User: The target is a phage tail protein, with this sequence: MAGNDFGGRMTARLASGSLLSLRGNFTVMSAGQSNEAVTNQDGSTDRVGTPTAPRAEVTFKDASNVDFNTLMTAPRQNFTVHEEFTGVTHYFFNAFFSGEPSSNRLNGELSGLQIVAEAYRRG

The starting minibinder is: SEEVAELLNMLRMLRVAKEMAEEDPDSELYRRNFRIAKRDLKEALERAPKGDKDIEKIRKAFLKV

Predicted starting complex, target first:
Amino acid sequence: MAGNDFGGRMTARLASGSLLSLRGNFTVMSAGQSNEAVTNQDGSTDRVGTPTAPRAEVTFKDASNVDFNTLMTAPRQNFTVHEEFTGVTHYFFNAFFSGEPSSNRLNGELSGLQIVAEAYRRG
Amino acid sequence: SEEVAELLNMLRMLRVAKEMAEEDPDSELYRRNFRIAKRDLKEALERAPKGDKDIEKIRKAFLKV
Repeated sequence: MAGNDFGGRMTARLASGSLLSLRGNFTVMSAGQSNEAVTNQDGSTDRVGTPTAPRAEVTFKDASNVDFNTLMTAPRQNFTVHEEFTGVTHYFFNAFFSGEPSSNRLNGELSGLQIVAEAYRRG
Repeated sequence: SEEVAELLNMLRMLRVAKEMAEEDPDSELYRRNFRIAKRDLKEALERAPKGDKDIEKIRKAFLKV
């Protein structure tokens, strides 16, 4: 059974020219709907669907040149995330960072962020 | 160069935005995203050096979008 290569360097490029290195986590939610199951008293299950914006959970390297305030206050802009091992590029249109950044000084990770976009394409 | 890489990335972004707008011509959202991507690259090209062989190729490609 042949394995696949995953991970490797992933770099976010913002239209402003900023380059951010991803570290540890890049998880894209692009389906446009979130469903929950609600269990009824008779044992049946209902589906409740909620529209969702395209988004991605990201963890960045907390490099010395990264400014949290700049990341969180930047105006909407186009983002790309490039996967070096696969060659895949993720295109996030008119996006911003959502969440509250959390810096782990022991492992050098800046986590707690999501990219939230108006539109998304992978190619 | 890094500048050429940034401009190429913006050109790719613009082409994807155009494709999305063409796939759903009723989407005002996709049409706006196309306008934004086009504006971003246009402004970047206005700031970019003239006469660079790779940048001039990108300028020509931009005119076709």

Advisor: All structures and binding effects here are model predictions, not experimental findings.

User: Is binding preserved in the binder variant with Val16→Ile, Arg32→Ser and Ile36→Val?

Advisor: No, predicted binding is greatly reduced. On helix 2, Ser32 loses arginine's salt bridge to target Glu118, and Val36 gives up faint contacts with target Asn78 and Asn94. On helix 1, Ile16 keeps valine's target partners, but binder Glu2 loses its bridge to target Arg13. The lost charge pairs are plausible causes.

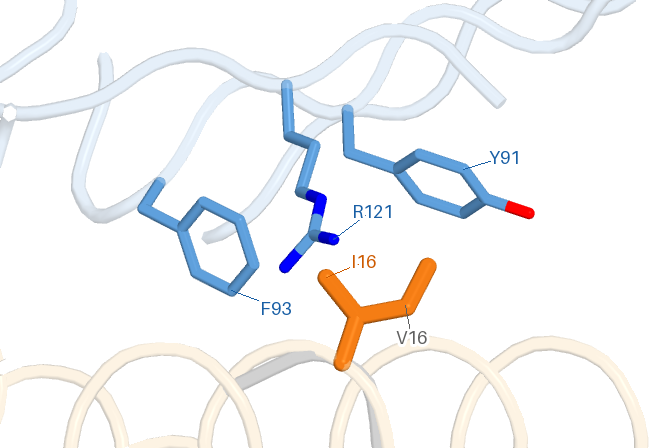
Val16→Ile is shown with the old side chain gray, the new one orange, and target Tyr91, Phe93 and Arg121 blue. Each close-up shows one of several predicted models, with close polar atoms joined by dashes; the text counts only contacts that most of the models share.

User: Does Glu23→Trp with Ile36→Tyr improve binding?

Advisor: No, it makes predicted binding much worse. Binder Glu23 had a salt bridge to target Arg121, which tryptophan cannot form. Both edits also add bulk, but the variant cannot be placed reliably, so its contacts are unknown.

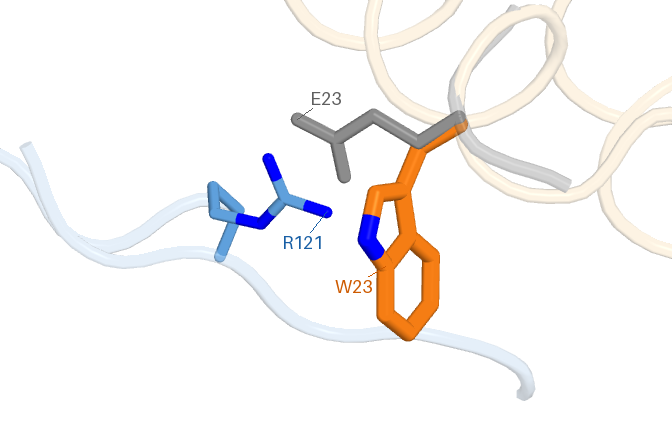
Glu23→Trp is overlaid on the earlier design's pose beside target Arg121.

User: Do Glu19→Asp and Ala37→Met do anything to binding at all?

Advisor: Yes, they are predicted to weaken it. Binder position 19 has no lasting contact either way, while Met37 rests against target Phe93, where alanine only grazed target Asn78. Elsewhere, binder Glu2 loses its bridge to target Arg13 and binder Asn9 its packing against target Thr80, which may outweigh the gain.

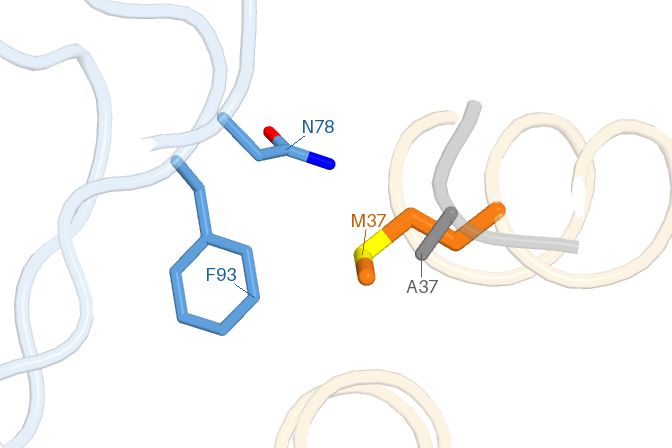
Ala37→Met is shown with target Asn78 and Phe93.

User: Do Met13→Glu, Leu29→Pro and Arg32→Met push affinity up or down?

Advisor: Far down, the model predicts, and no dependable pose emerges. Binder Met13 lay against target Asn78, Tyr91 and Phe93, a largely aromatic patch where burying a charge should be costly. Binder Leu29 and Arg32 both met target Glu118; proline may distort helix 2, and methionine cannot form a salt bridge. Any of these could contribute.

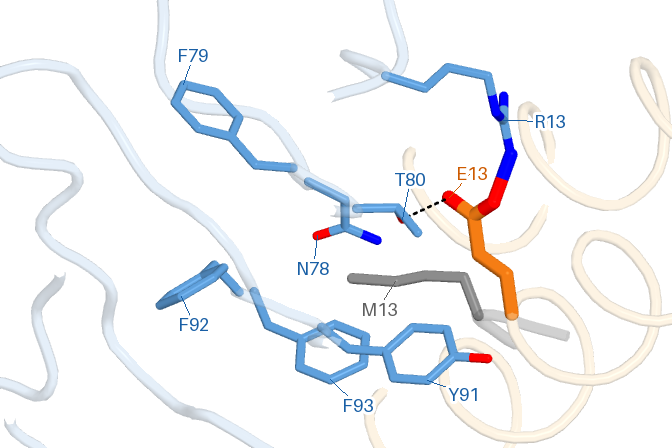
Met13→Glu is shown with target residues including Asn78, Thr80, Tyr91 and Phe93.

User: Is binding preserved with Glu6→Asp, Ala17→Ser and Asn33→Tyr?

Advisor: No, it's predicted to be reduced. Asp6 gains a salt bridge to target Arg13, and Tyr33 keeps target Phe93 while adding Ala119 and a hydrogen bond to Glu118. However, binder Leu29 and Tyr30 lose their contacts with those last two residues, so tyrosine may be displacing its neighbours. Ser17 also brings a polar group against target Phe93.

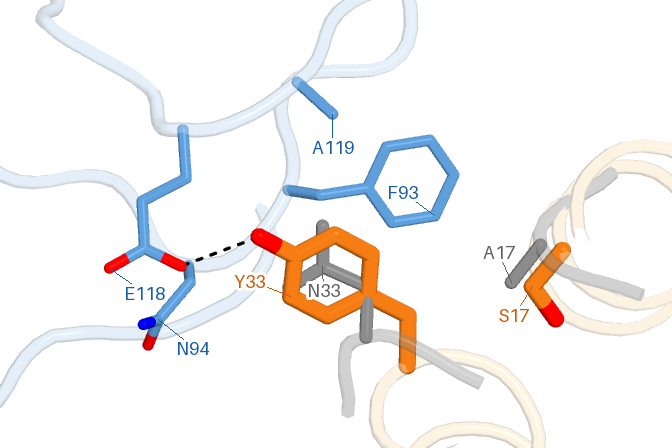
Asn33→Tyr and Ala17→Ser appear with target Phe93, Asn94, Glu118 and Ala119.

User: Do Val16→Ile, Glu19→Asp and Arg32→Val improve binding?

Advisor: No, modelled binding is much worse, with no trustworthy pose. Valine cannot replace binder Arg32's bridge to target Glu118, and isoleucine might crowd valine's place by target Tyr91 and Phe93. The first variant also combined Ile16 with loss of Arg32, so these effects remain entangled.

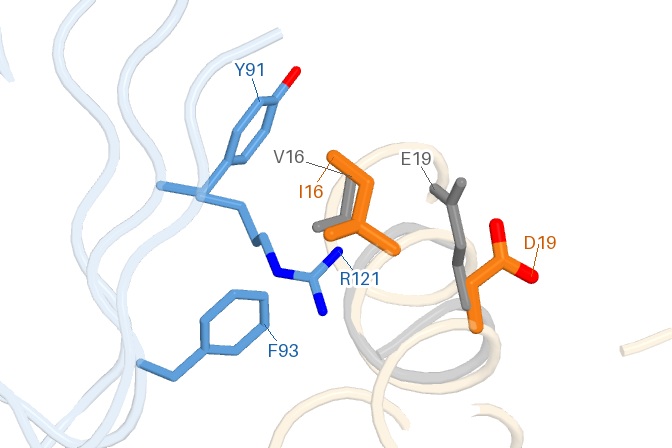
Val16→Ile and Glu19→Asp appear with target Tyr91, Phe93 and Arg121.

User: Do Glu3→Leu, Glu6→Thr and Lys60→Arg affect binding at all?

Advisor: Yes, they strengthen predicted binding. Binder Glu6 only brushed target Arg13 and Gly17, whereas the short, polar Thr6 hydrogen-bonds to that arginine. This is the likeliest explanation, since binder positions 3 and 60 have no stable target contact before or after, though indirect effects are possible. All three edits carry forward into the parent sequence, the best design so far.

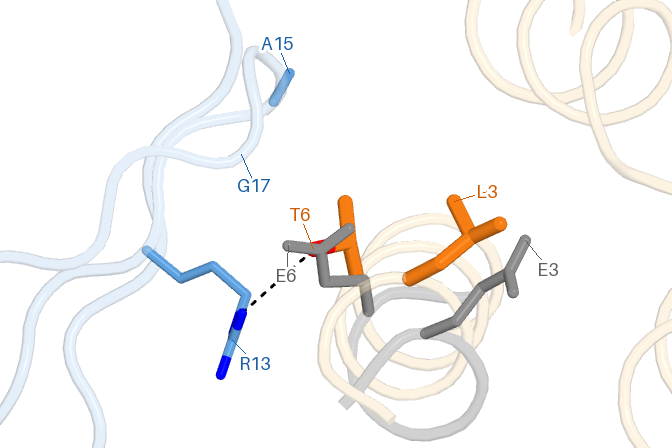
Glu6→Thr and Glu3→Leu are shown with target Arg13, Ala15 and Gly17.

User: In your view, which way do Met10→Val, Tyr30→Phe and Arg32→Glu move affinity?

Advisor: Down from the parent sequence, by prediction. Binder position 10 still skims target Ala15, and Phe30 keeps tyrosine's contact with target Ala119. The clearest change is at Glu32, which loses the bridge to target Glu118 and now carries the same charge as that former partner.

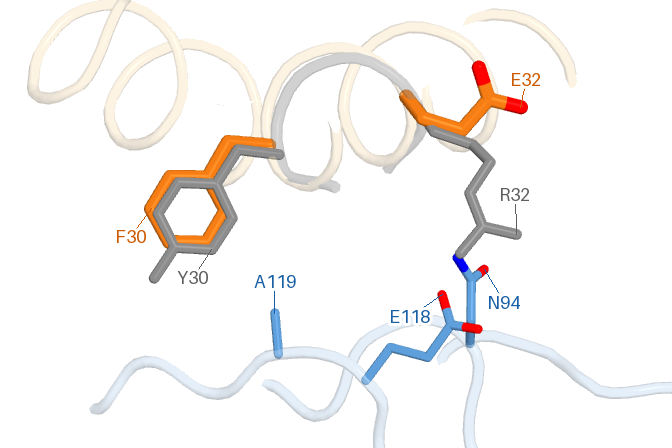
Tyr30→Phe and Arg32→Glu appear with target Asn94, Glu118 and Ala119.

User: Is binding preserved in the variant with Arg12→Pro and Asn33→Glu?

Advisor: No, computed binding is sharply reduced. Pro12 has only marginal contact with target Tyr91, as arginine did, but proline probably disrupts helix 1. Glu33 still lies against target Phe93 while bringing a negative charge close to target Glu118, which should repel it.

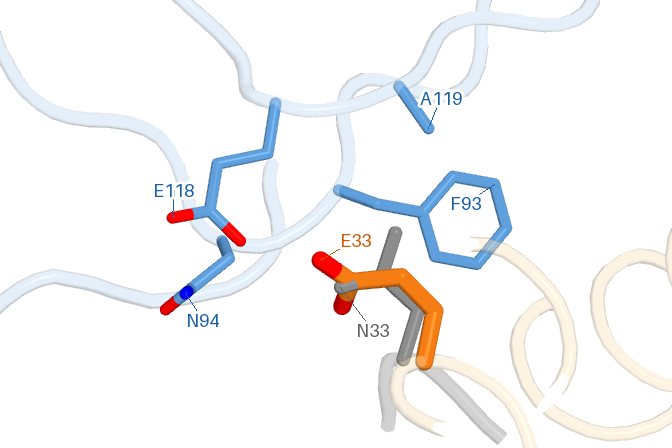
Asn33→Glu is shown with target Phe93, Asn94, Glu118 and Ala119.

User: Does Met10→Asn with Ile36→Glu improve binding?

Advisor: Yes, predicted binding improves, and both edits join the parent sequence. Asn10 settles against target Ala15 and hydrogen-bonds to its backbone, while Glu36 hydrogen-bonds to target Asn94. Each replaces a hydrophobic side chain that hardly reached its partner, suggesting that these sites suit polar groups. Binder Thr6 also gains packing against target Gly17, and binder Arg12 against target Tyr91.

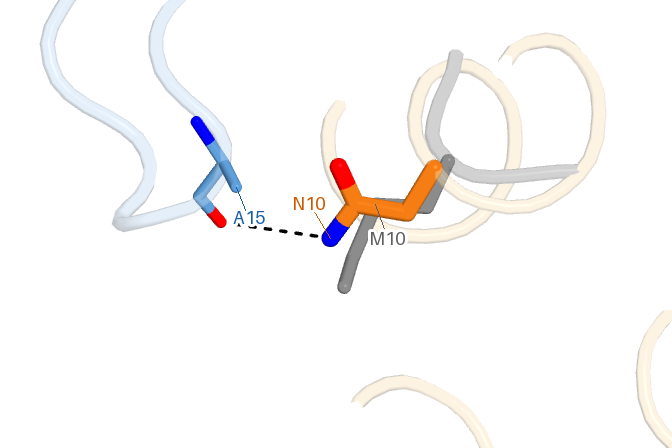
Met10→Asn is shown beside target Ala15.

User: Do Met13→Val, Met20→Gln and Arg32→Asn do anything to binding?

Advisor: Yes, they weaken it in the model. The smaller Val13 keeps the aromatic contacts but no longer reaches target Thr80. Gln20 trades contact with target Phe93 for a hydrogen bond to the backbone of target Tyr120, and Asn32 loses the bridge to target Glu118. New hydrogen bonds, here and elsewhere, apparently do not compensate.

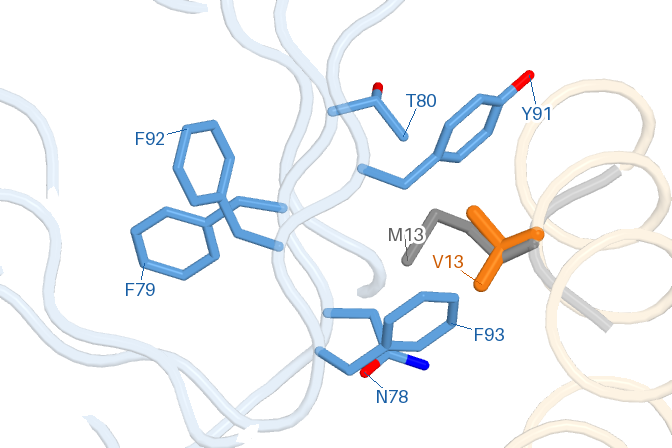
Met13→Val appears with target residues including Asn78, Thr80, Tyr91 and Phe93.

User: Would you expect Ala5→Tyr, Met13→Ile and Ala17→Tyr to push affinity up or down?

Advisor: Steeply down, according to the prediction, which yields no reliable pose. Binder Ala17 sat directly against target Phe93, so tyrosine may not fit there. But binder Ala5 grazed target Arg13 and binder Met13 covered the aromatic patch, so no single edit can be blamed.

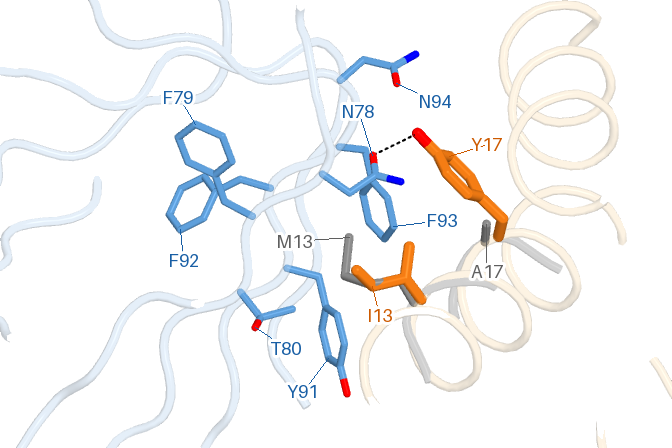
Met13→Ile and Ala17→Tyr appear with target residues including Asn78, Tyr91 and Phe93.

User: Is binding preserved with Glu2→Tyr and Asn10→Asp?

Advisor: No, predicted binding falls. Tyr2 exchanges the salt bridge to target Arg13 for hydrogen bonds to the backbone of target Gly17 and Ser18. Asp10 loses the hydrogen bond to target Ala15, perhaps because its side chain lacks asparagine's donor group. Binder Thr6 also loses its packing against target Gly17.

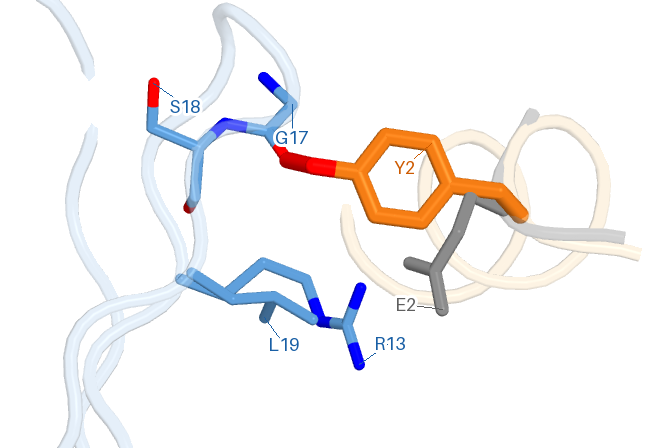
Glu2→Tyr is shown with target Arg13, Gly17, Ser18 and Leu19.

User: Does Val16→Gln with Glu36→Thr improve binding?

Advisor: No, it makes computed binding worse. Gln16 hydrogen-bonds to target Arg121 but loses valine's contact with target Phe93, and the shorter Thr36 loses the hydrogen bond to target Asn94. A new salt bridge from binder Glu19 to target Arg121 seems insufficient to offset this.

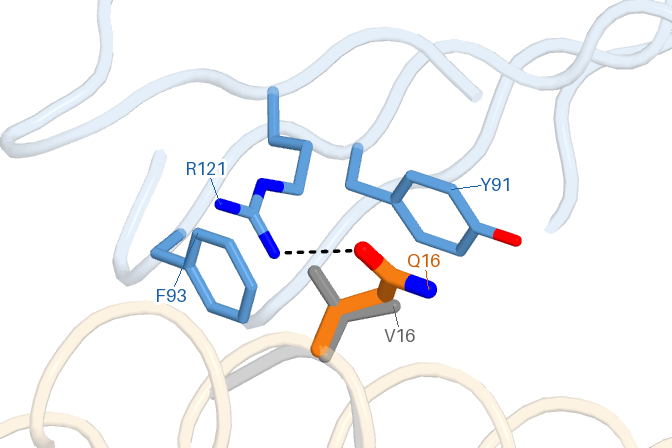
Val16→Gln is shown with target Tyr91, Phe93 and Arg121.

User: Do Asn10→His, Val16→Ala and Glu36→Asp change binding at all?

Advisor: Yes, they are expected to weaken it. His10 preserves the backbone hydrogen bond to target Ala15, so suspicion falls on the shortened side chains. Ala16 retains target Tyr91 but loses Phe93 and Arg121, and Asp36 keeps glutamate's charge yet scarcely reaches target Asn94.

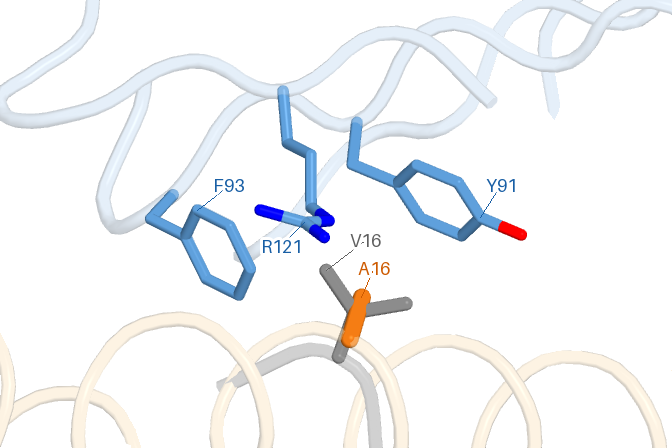
Val16→Ala is shown with target Tyr91, Phe93 and Arg121.

User: Do Arg12→Asn, Met13→Ile and Lys42→Arg send affinity up or down?

Advisor: Up, the model predicts, and all three enter the parent sequence. The contacts don't explain why: Ile13 meets target Asn78, Thr80, Tyr91 and Phe93 just as methionine did, Asn12 has less contact with target Tyr91 than arginine had, and binder position 42 stays off the interface. Ile13 is evidently tolerated here, which suggests that the tyrosines hurt the earlier variant containing it.

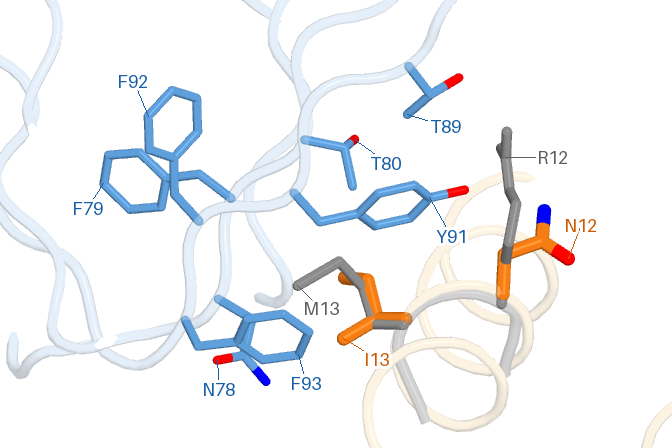
Met13→Ile and Arg12→Asn appear with target residues including Asn78, Thr80, Tyr91 and Phe93.

User: Is binding preserved with Asn9→Ile, Asn12→Ile and Met20→Leu?

Advisor: No, predicted binding is greatly reduced. Ile9 still meets target Arg13 but loses asparagine's packing and hydrogen bond with target Thr80. Ile12 makes fuller contact with target Tyr91, and Leu20 keeps methionine's target partners Phe93 and Arg121, although binder Asn33 loses its contact with that ring. The loss at position 9 is a plausible cause, but it is not isolated.

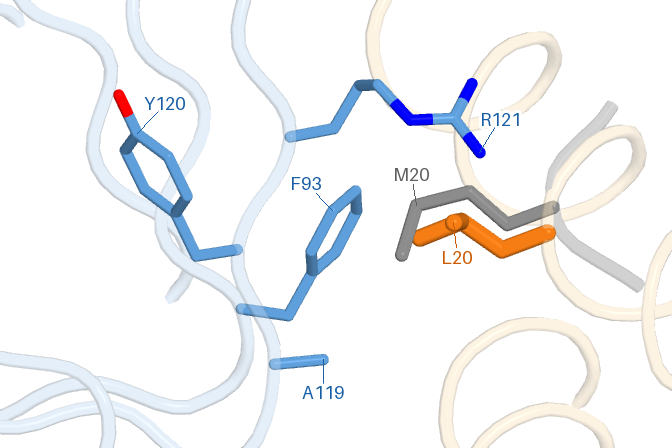
Met20→Leu is shown with target Phe93, Ala119, Tyr120 and Arg121.

User: Which design is best overall?

Advisor: The best is the current parent sequence: SELVATLLNNLNILRVAKEMAEEDPDSELYRRNFREAKRDLREALERAPKGDKDIEKIRRAFLKV

It carries Glu3→Leu, Glu6→Thr, Met10→Asn, Arg12→Asn, Met13→Ile, Ile36→Glu, Lys42→Arg and Lys60→Arg. Its predicted binding is far better than the starting design's, and its interface is modelled with confidence.

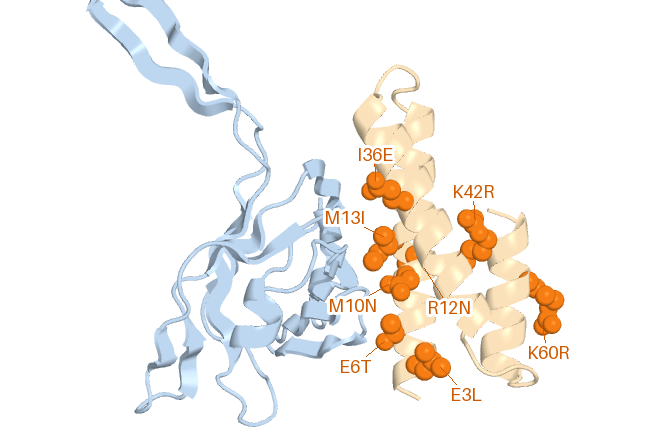
The final complex shows the target in pale blue and the binder in pale orange, with side chains that differ from the start as orange spheres.

User: What does this target want from a binder?

Advisor: The predictions favor a hydrophobic centre over the target's strand residues Tyr91 and Phe93, supplied by binder Ile13, Val16, a small Ala17 and Met20. Neutral binder Asn33 adjoins this patch, while binder Leu29 and Tyr30 cover target Glu118 and Ala119.

Around that centre, they favor matched polar groups. Binder Glu2, Glu23 and Arg32 form salt bridges with target Arg13, Arg121 and Glu118, respectively. Binder Asn9, Asn10 and Glu36 hydrogen-bond to target Thr80, the Ala15 backbone and Asn94, and a compact binder Thr6 sits against target Gly17.

Because the edits came in groups, rules for single positions remain inferences. Still, every variant that replaces binder Arg32 fares worse. The predictions also disfavor binders with proline in the interface helices, negative charge at positions 13 or 33, bulky aromatics at 17 or 23, or shortened side chains at 16 and 36, along with those that give up a salt bridge or contact with target Phe93 to gain a hydrogen bond.